# A minibinder against an archaeal plasmid stabilization protein

The binder covers a surface where the target's first strand runs into a helix, bordered by a neighboring strand with charged side chains. The target is a plasmid stabilization protein from Archaea, possibly a single domain of it, and the binder is a 70-residue miniprotein. All structures and effects on binding described here are computed, and none has been measured in the laboratory.

Target sequence: MSYEVLIAAEINEFLQNRSGKTRGIIKENLKKLEENPYPGGGPGDRERLPLKGEKRFRMHIGGTWTAFYSILEDEREIRISEILPIGEAHKKYGY

Starting binder sequence: QVSIDRLVKRIVEAARSGDPNAQLFLPLSASEEIQRIAKEIARRLIRQGGKSDEEYRRQAREALAERLAQ

In silico complex, binder last:
């Protein structure tokens, strides 16, 4: 049974400022989480973050972007909370 | 198409958290206009805070109805 992918409204503004090609690439990759949001079941672009008490994950997109998300299993939802350029993600969080 | 009931649910979830930095989460398929309207309403209710679930639902529904009628 698949998951529903939701994005934070702040990310919509970010996506509006990208080219149509970039926006399409990001959305296409985020939709892959519908089938399997967990690391180890796919192309190796997903990783669980070492945070206490909360399951947080990241997905690398095209070597350019990092999306951060949570998995709500009871709701079958993936909530994308942030998307950053990969360099900024590394600077801010170390991932 | 995202229904009004789903929009209200998402707005209330954000506002009821009590977190002034709470985020509104919407499906990837929601239109840009729907996302903008819902975000504005959610931000307002988050800043106000302090309401029951029923009051959050009522105010979210009223605000959505008003904005979408335009």
């Amino acid at each position: 049974m698949s998951y529903e992918v939701l994005i934070a409204a702040e990310i919509n503004e970010f996506l509006q400022n990208r080219s149509g090609k970039t926006r399409g690439i990001i959305k296409e990759n985020l939709k892959k989480l519908e089938e399997n949001p967990y690391p180890g079941g796919g192309p190796g672009d997903r990783e669980r973050l070492p945070l206490k008490g909360e399951k947080r994950f990241r997905m690398h997109i095209g070597g350019t972007w990092t999306a951060f998300y949570s998995i709500l299993e009871d709701e079958r939802e993936i909530r994308i909370s942030e998307i950053l350029p990969i360099g900024e993600a590394h600077k801010k969080y170390g991932y | 198409q995202v229904s009004i009931d789903r929009l209200v649910k998402r707005i209330v979830e954000a506002a009821r958290s009590g977190d002034p930095n709470a985020q509104l989460f919407l499906p990837l398929s929601a239109s840009e206009e729907i996302q903008r309207i819902a975000k504005e309403i959610a931000r307002r209710l988050i800043r106000q805070g302090g309401k029951s679930d029923e009051e959050y639902r009522r105010q979210a529904r009223e605000a959505l109805a008003e904005r979408l009628a335009q």

In the starting model, a short binder strand, Phe25 to Pro27, pairs with the target strand around Ile7. The binder's helix 1 forms salt bridges with target Glu4, Glu77 and Arg79, while its helix 2 lies against the target helix from Ala9 to Gln16. Each mutant is made from the best design so far and compared with it. Mutations always refer to binder residues.

## The two flanking helices

According to the structural model, Glu32→Asp leaves binding essentially unaffected. Both acids, in helix 2, hydrogen-bond to target Gln16 and rest against it, so the extra methylene of glutamate seems dispensable. The starting design is retained.

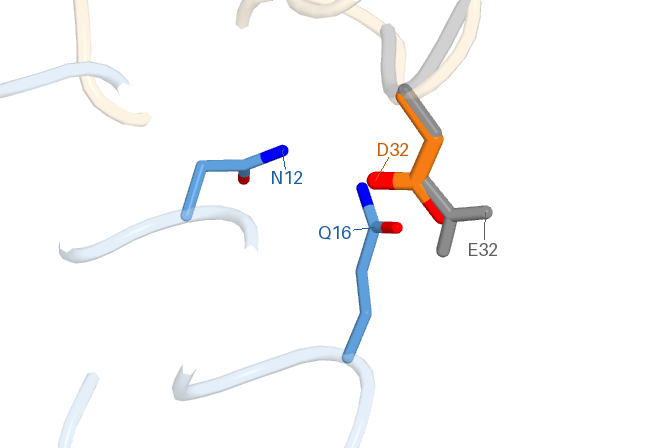
Glu32→Asp beside target Asn12 and Gln16, with the old side chain in gray, the new one in orange and target residues in blue. Only one of the repeated predictions is pictured each time, with dashes for its possible hydrogen bonds; the description keeps to bonds found in a majority of the models.

Lys39→Val weakens predicted affinity and is discarded. Further along helix 2, lysine lies against target Ala9 and Glu10 and forms a salt bridge with target Glu13, whereas valine only grazes Ala9. A branched, nonpolar side chain may be ill suited to this acidic neighborhood.

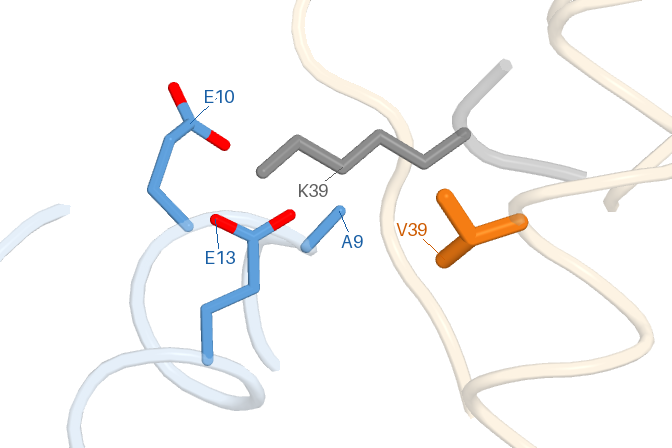
Lys39→Val with target Ala9, Glu10 and Glu13.

Per the model, Arg10→His/Leu26→Val lowers affinity. In helix 1, histidine replaces arginine's salt bridge to target Glu77 with a hydrogen bond and touches target Leu6, while binder Arg6 and Lys9 take up pairing with Glu77. Valine preserves the strand's backbone hydrogen bond to target Ile7. Either mutation could be responsible, and neither is kept.

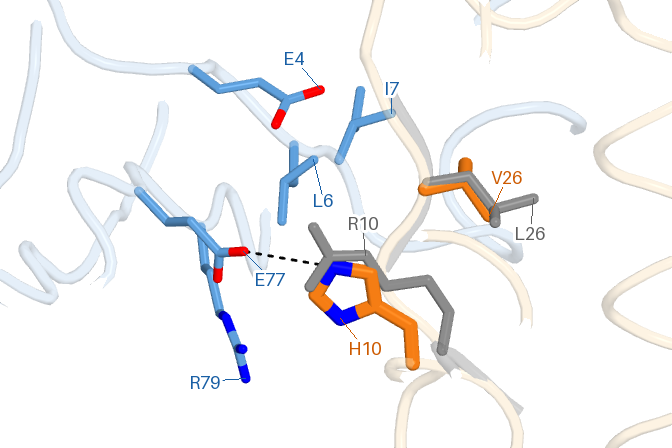
Arg10→His/Leu26→Val with target Glu4, Leu6, Ile7, Glu77 and Arg79.

Given Lys39→Asn, the model expects improved binding, and this mutant becomes the best design so far. Asparagine still sits against target Ala9 but gives up the contact with target Glu10 and the salt bridge to target Glu13. That bridge therefore appears unnecessary. A compact polar residue may suit the site, although the contacts do not explain the gain.

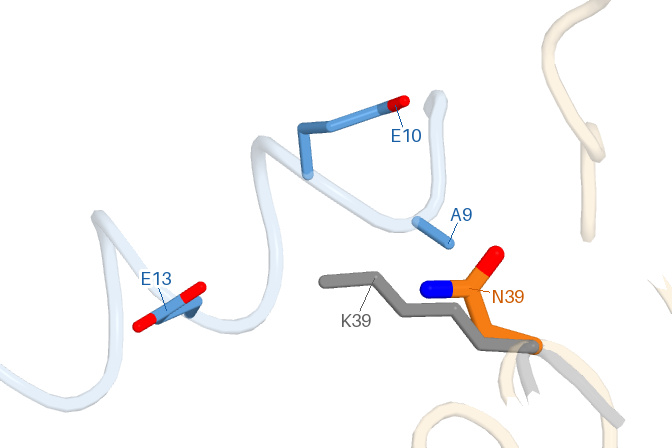
Lys39→Asn with target Ala9, Glu10 and Glu13.

## The central strand and helix 2

Predicted affinity following Phe25→Leu/Leu28→Phe falls sharply, and the pair is dropped. Phe25 spans target Leu6, Ile7, Ala8, Arg79 and Ser81, but leucine no longer reaches Ile7 or Ser81. Binder Gln23 also loses its hold on Ser81, and binder Glu13 its salt bridge to target Arg79. In the loop after the strand, the new phenylalanine adds packing against target Val5 and Lys31. Losing the broad ring at position 25 is a plausible cause, but the two mutations cannot be separated.

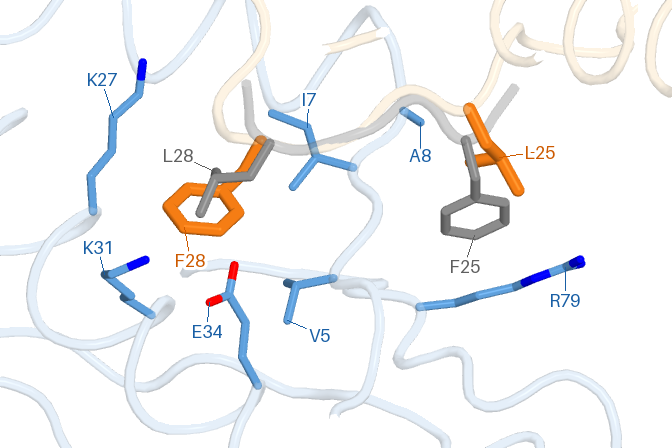
Phe25→Leu/Leu28→Phe with target Val5, Ile7, Ala8, Lys27, Lys31 and Arg79.

Carrying Glu32→Asp, now alongside Asn39, the binder forms a modelled interaction about as strong as that of the best design so far. Aspartate stays against target Gln16 but loses glutamate's contacts with target Asn12, apparently at little cost. Glu32 stays in place.

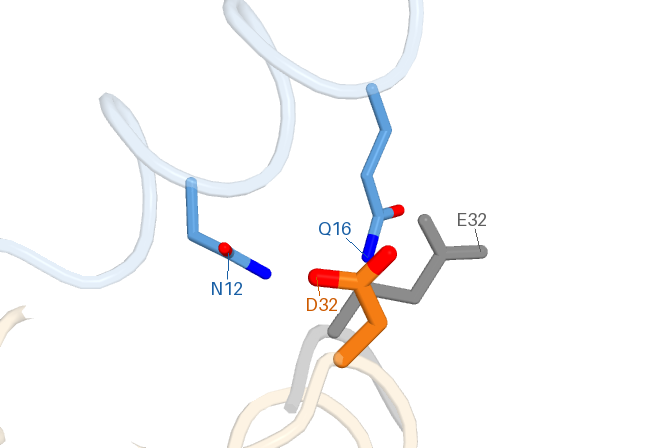
Glu32→Asp with target Asn12 and Gln16.

According to the model, Gln35→Tyr increases binding, and it is carried forward with Asn39. Glutamine in helix 2 packs against target Ile7 and Asn12, and tyrosine extends this contact to Ala9. Its flat ring probably covers more of the nonpolar surface where the target strand turns into the helix.

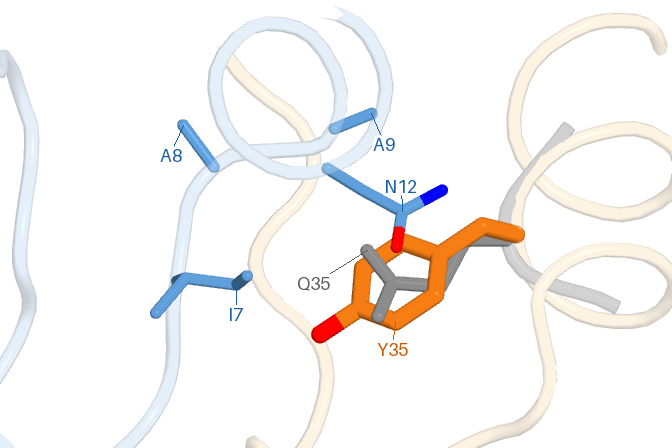
Gln35→Tyr with target Ile7, Ala8, Ala9 and Asn12.

Asn39→Ser leaves predicted affinity much as it is. Serine makes only glancing contact with target Ala9, and binder Glu32 gains a hydrogen bond to target Asn12. Since valine also scarcely reaches Ala9 yet fares poorly, polarity may matter more here than close packing. Asn39 is retained.

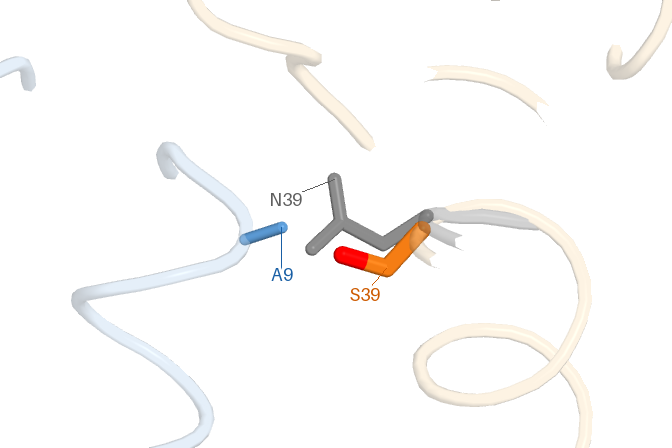
Asn39→Ser with target Ala9.

Per the model, Pro27→Leu greatly lowers affinity and is rejected. Proline packs against target Leu6 from the binder strand, whereas the mutant cannot be placed on the target with confidence. Leucine is also hydrophobic, so proline's contribution may lie in its compact ring and its restraint of the backbone.

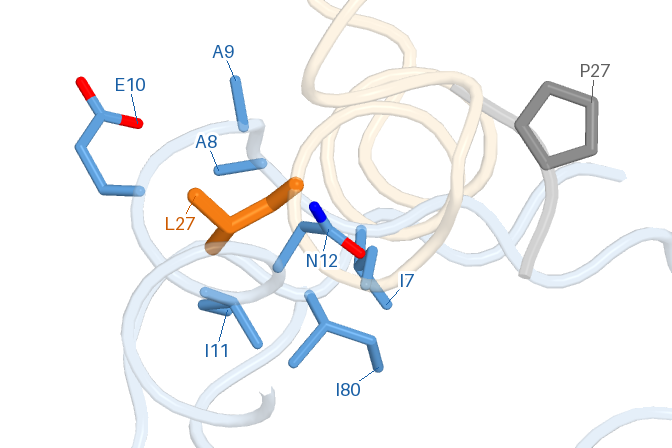
Pro27→Leu, with the mutant laid onto the earlier design's pose, near target Ile7, Ala8, Ala9 and Ile80.

Given Arg43→Tyr, the model expects diminished binding, so arginine stays. Neither side chain at this helix 2 position touches the target consistently, and the contacts leave the result unexplained. Longer-range attraction between arginine and the acidic target helix is one possibility.

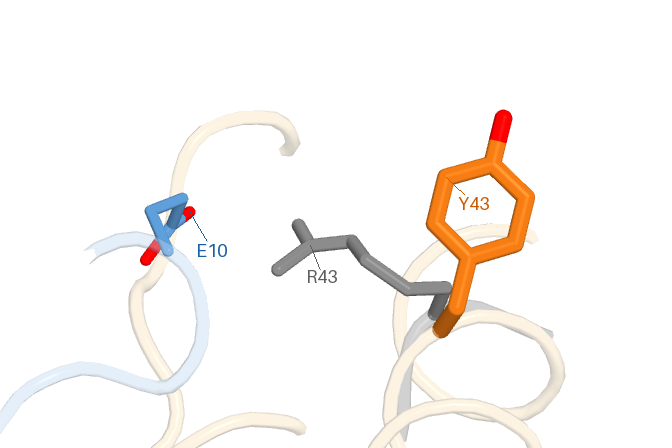
Arg43→Tyr with target Glu10.

Computed affinity following Pro27→Ala/Asn39→Asp decreases steeply, and neither mutation is kept. Proline and asparagine rest on target Leu6 and Ala9 respectively, but the mutant has no reliable binding pose. The result echoes the earlier replacement of proline, although a new negative charge near target Glu10 and Glu13 could also contribute.

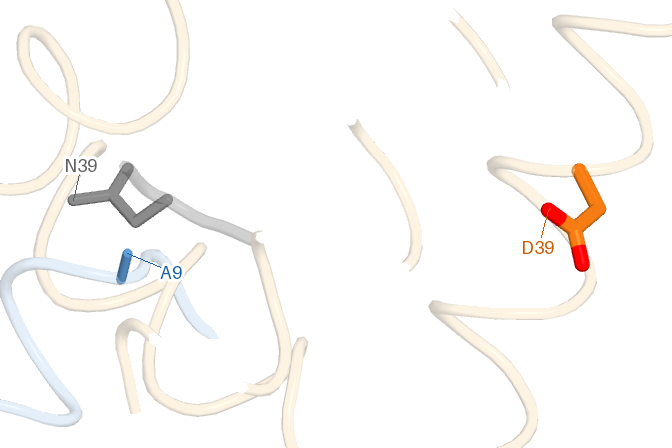
Asn39→Asp near target Ala9, with the double mutant laid onto the earlier design's pose.

## The loop before the strand and the adjoining helices

Carrying Leu24→Asn, the binder forms a far weaker modelled interaction than the best design so far, and leucine is retained. Both loop residues make the same backbone hydrogen bond to target Ala9, so the contacts do not account for the loss. Leucine's particular size and shape may help hold the loop in position.

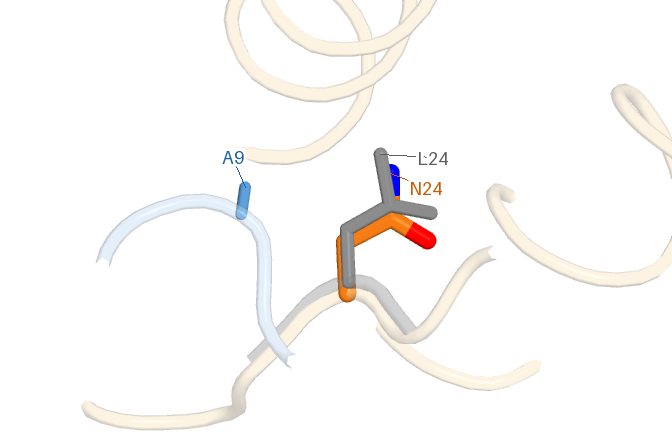
Leu24→Asn with target Ala9.

According to the model, Gln23→Asn greatly decreases binding and is discarded. From the same loop, glutamine packs against target Ala8 and Ser81 and hydrogen-bonds to the Ser81 backbone. Asparagine keeps only the Ala8 contact, and binder Phe25 loses touch with Ser81 too. The amide is unchanged but one methylene closer to the backbone, which suggests that reach matters.

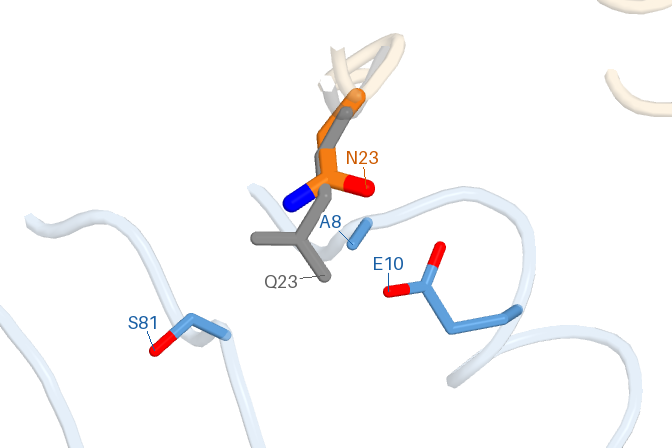
Gln23→Asn with target Ala8, Glu10 and Ser81.

Arg6→Phe/Gln23→Arg weakens predicted affinity, and the pair is not adopted. In helix 1, phenylalanine cannot reproduce the salt bridge to target Glu4 and hardly touches it. Arg23 keeps the contacts with target Ser81 and adds a salt bridge to target Glu10, but leaves target Ala8. The milder loss than with Asn23 is consistent with a need for length, though the cost cannot be assigned to either mutation.

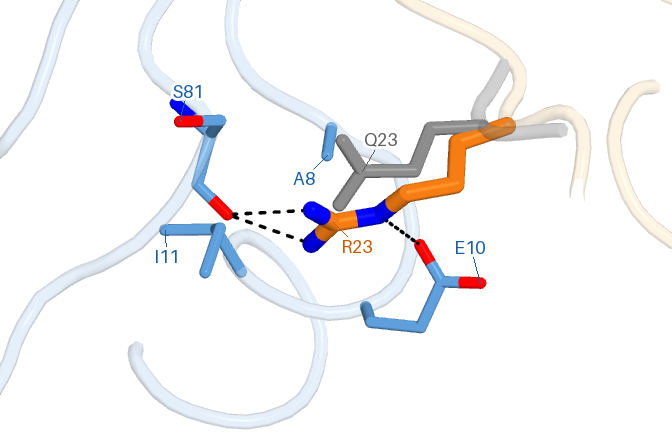
Gln23→Arg with target Ala8, Glu10, Ile11 and Ser81.

Per the model, Glu32→Asp/Asn39→His boosts affinity, and both mutations join Tyr35 in the best design so far. Aspartate keeps the contact with target Gln16 and adds a hydrogen bond to target Asn12. Histidine, a polar ring, extends the packing from target Ala9 to Glu10. Asp32 alone makes little difference in earlier backgrounds, but His39 is not tested alone, so the gain belongs to the pair.

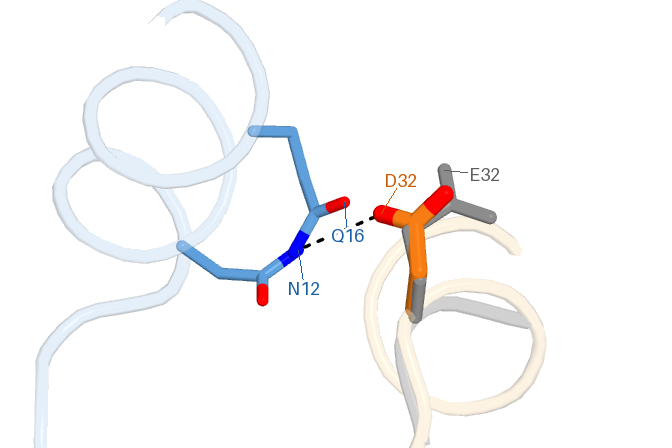
Glu32→Asp with target Asn12 and Gln16.

## Packing along the paired strands

Given Leu24→Tyr, the model expects greatly diminished binding, and the mutation is dropped. Tyrosine preserves both the backbone hydrogen bond and the packing with target Ala9. Binder Phe25 gains contact with target Ile80, while binder His39 loses target Glu10. These small shifts hardly explain so large an effect, but with the asparagine result they suggest a close fit for leucine.

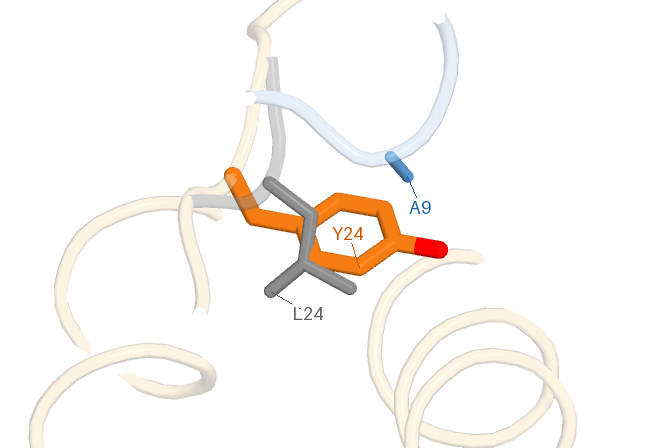
Leu24→Tyr with target Ala9.

Predicted affinity following Glu13→Met/Phe25→Leu decreases markedly, and neither mutation is kept. Uncharged methionine in helix 1 forfeits the salt bridge to target Arg79, and Leu25 again falls short of target Ile7 and Ser81. Binder Gln23 loses its hydrogen bond to Ser81 and binder Leu24 separates from target Ala9, although binder Tyr35 gains hydrogen bonds to the target backbone. Both Leu25 mutants thus loosen the same region, but each carries a second mutation and each loses the Arg79 bridge.

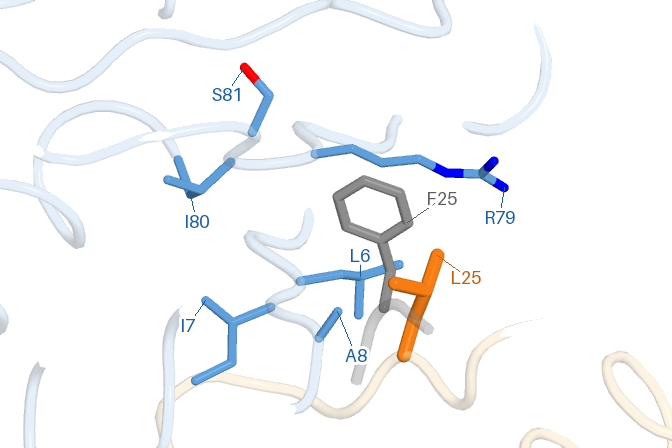
Phe25→Leu with target Leu6, Ile7, Ala8, Arg79, Ile80 and Ser81.

Carrying Leu24→Phe/Leu28→Trp, the binder forms a much weaker modelled interaction than the best design so far, which stands. Phe24 keeps the backbone hydrogen bond to target Ala9 but not the packing. Trp28 adds target Val5 to the Ile7, Lys27, Leu30 and Lys31 that leucine already touches. The other mutants at position 24 cast suspicion on Phe24, though a bulky Trp28 could share the cost.

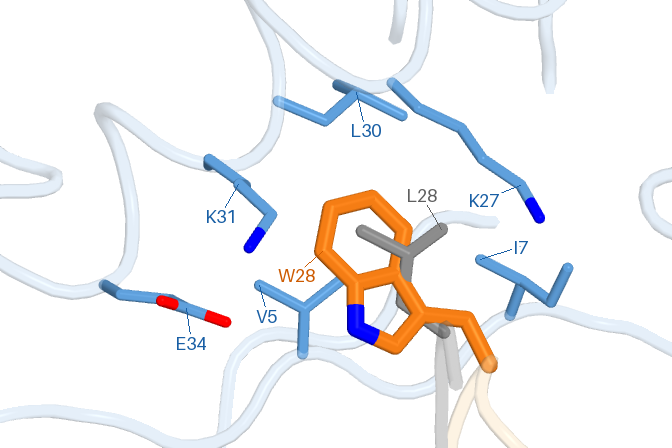
Leu28→Trp with target Val5, Ile7, Lys27, Leu30 and Lys31.

## The interface as a whole

The best design overall carries Glu32→Asp/Gln35→Tyr/Lys39→His, all in helix 2. It is predicted to bind far better than the starting design, with a confidently modelled interface.

Final binder sequence: QVSIDRLVKRIVEAARSGDPNAQLFLPLSASDEIYRIAHEIARRLIRQGGKSDEEYRRQAREALAERLAQ

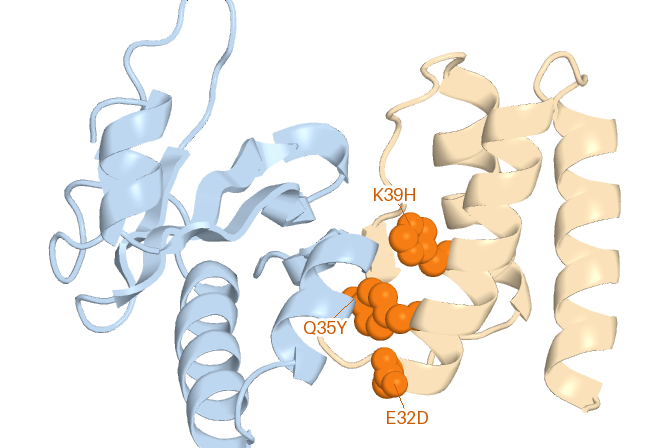
The final complex, with the target in pale blue, the binder in pale orange and side chains that differ from the start as orange spheres.

The predictions favor a binder whose residues 23 to 28 fit closely along the target's first strand, with backbone hydrogen bonds from Leu24, Leu26 and Leu28 to target Ala9, Ile7 and Val5. They favor a long polar side chain at 23 to reach target Ser81, leucine at 24 and proline at 27 against target Leu6. Phe25, Leu28 and the salt bridges from binder Arg6, Arg10 and Glu13 to target Glu4, Glu77 and Arg79 also seem worth keeping, although that evidence comes from double mutants.

In helix 2, the model prefers tyrosine at 35 over target Ile7, Ala9 and Asn12, a polar, largely uncharged residue at 39, and arginine over tyrosine at 43. Either acid serves at 32. The changes it disfavors are shortening Gln23, placing asparagine or an aromatic ring at 24, replacing Pro27 and putting valine at 39.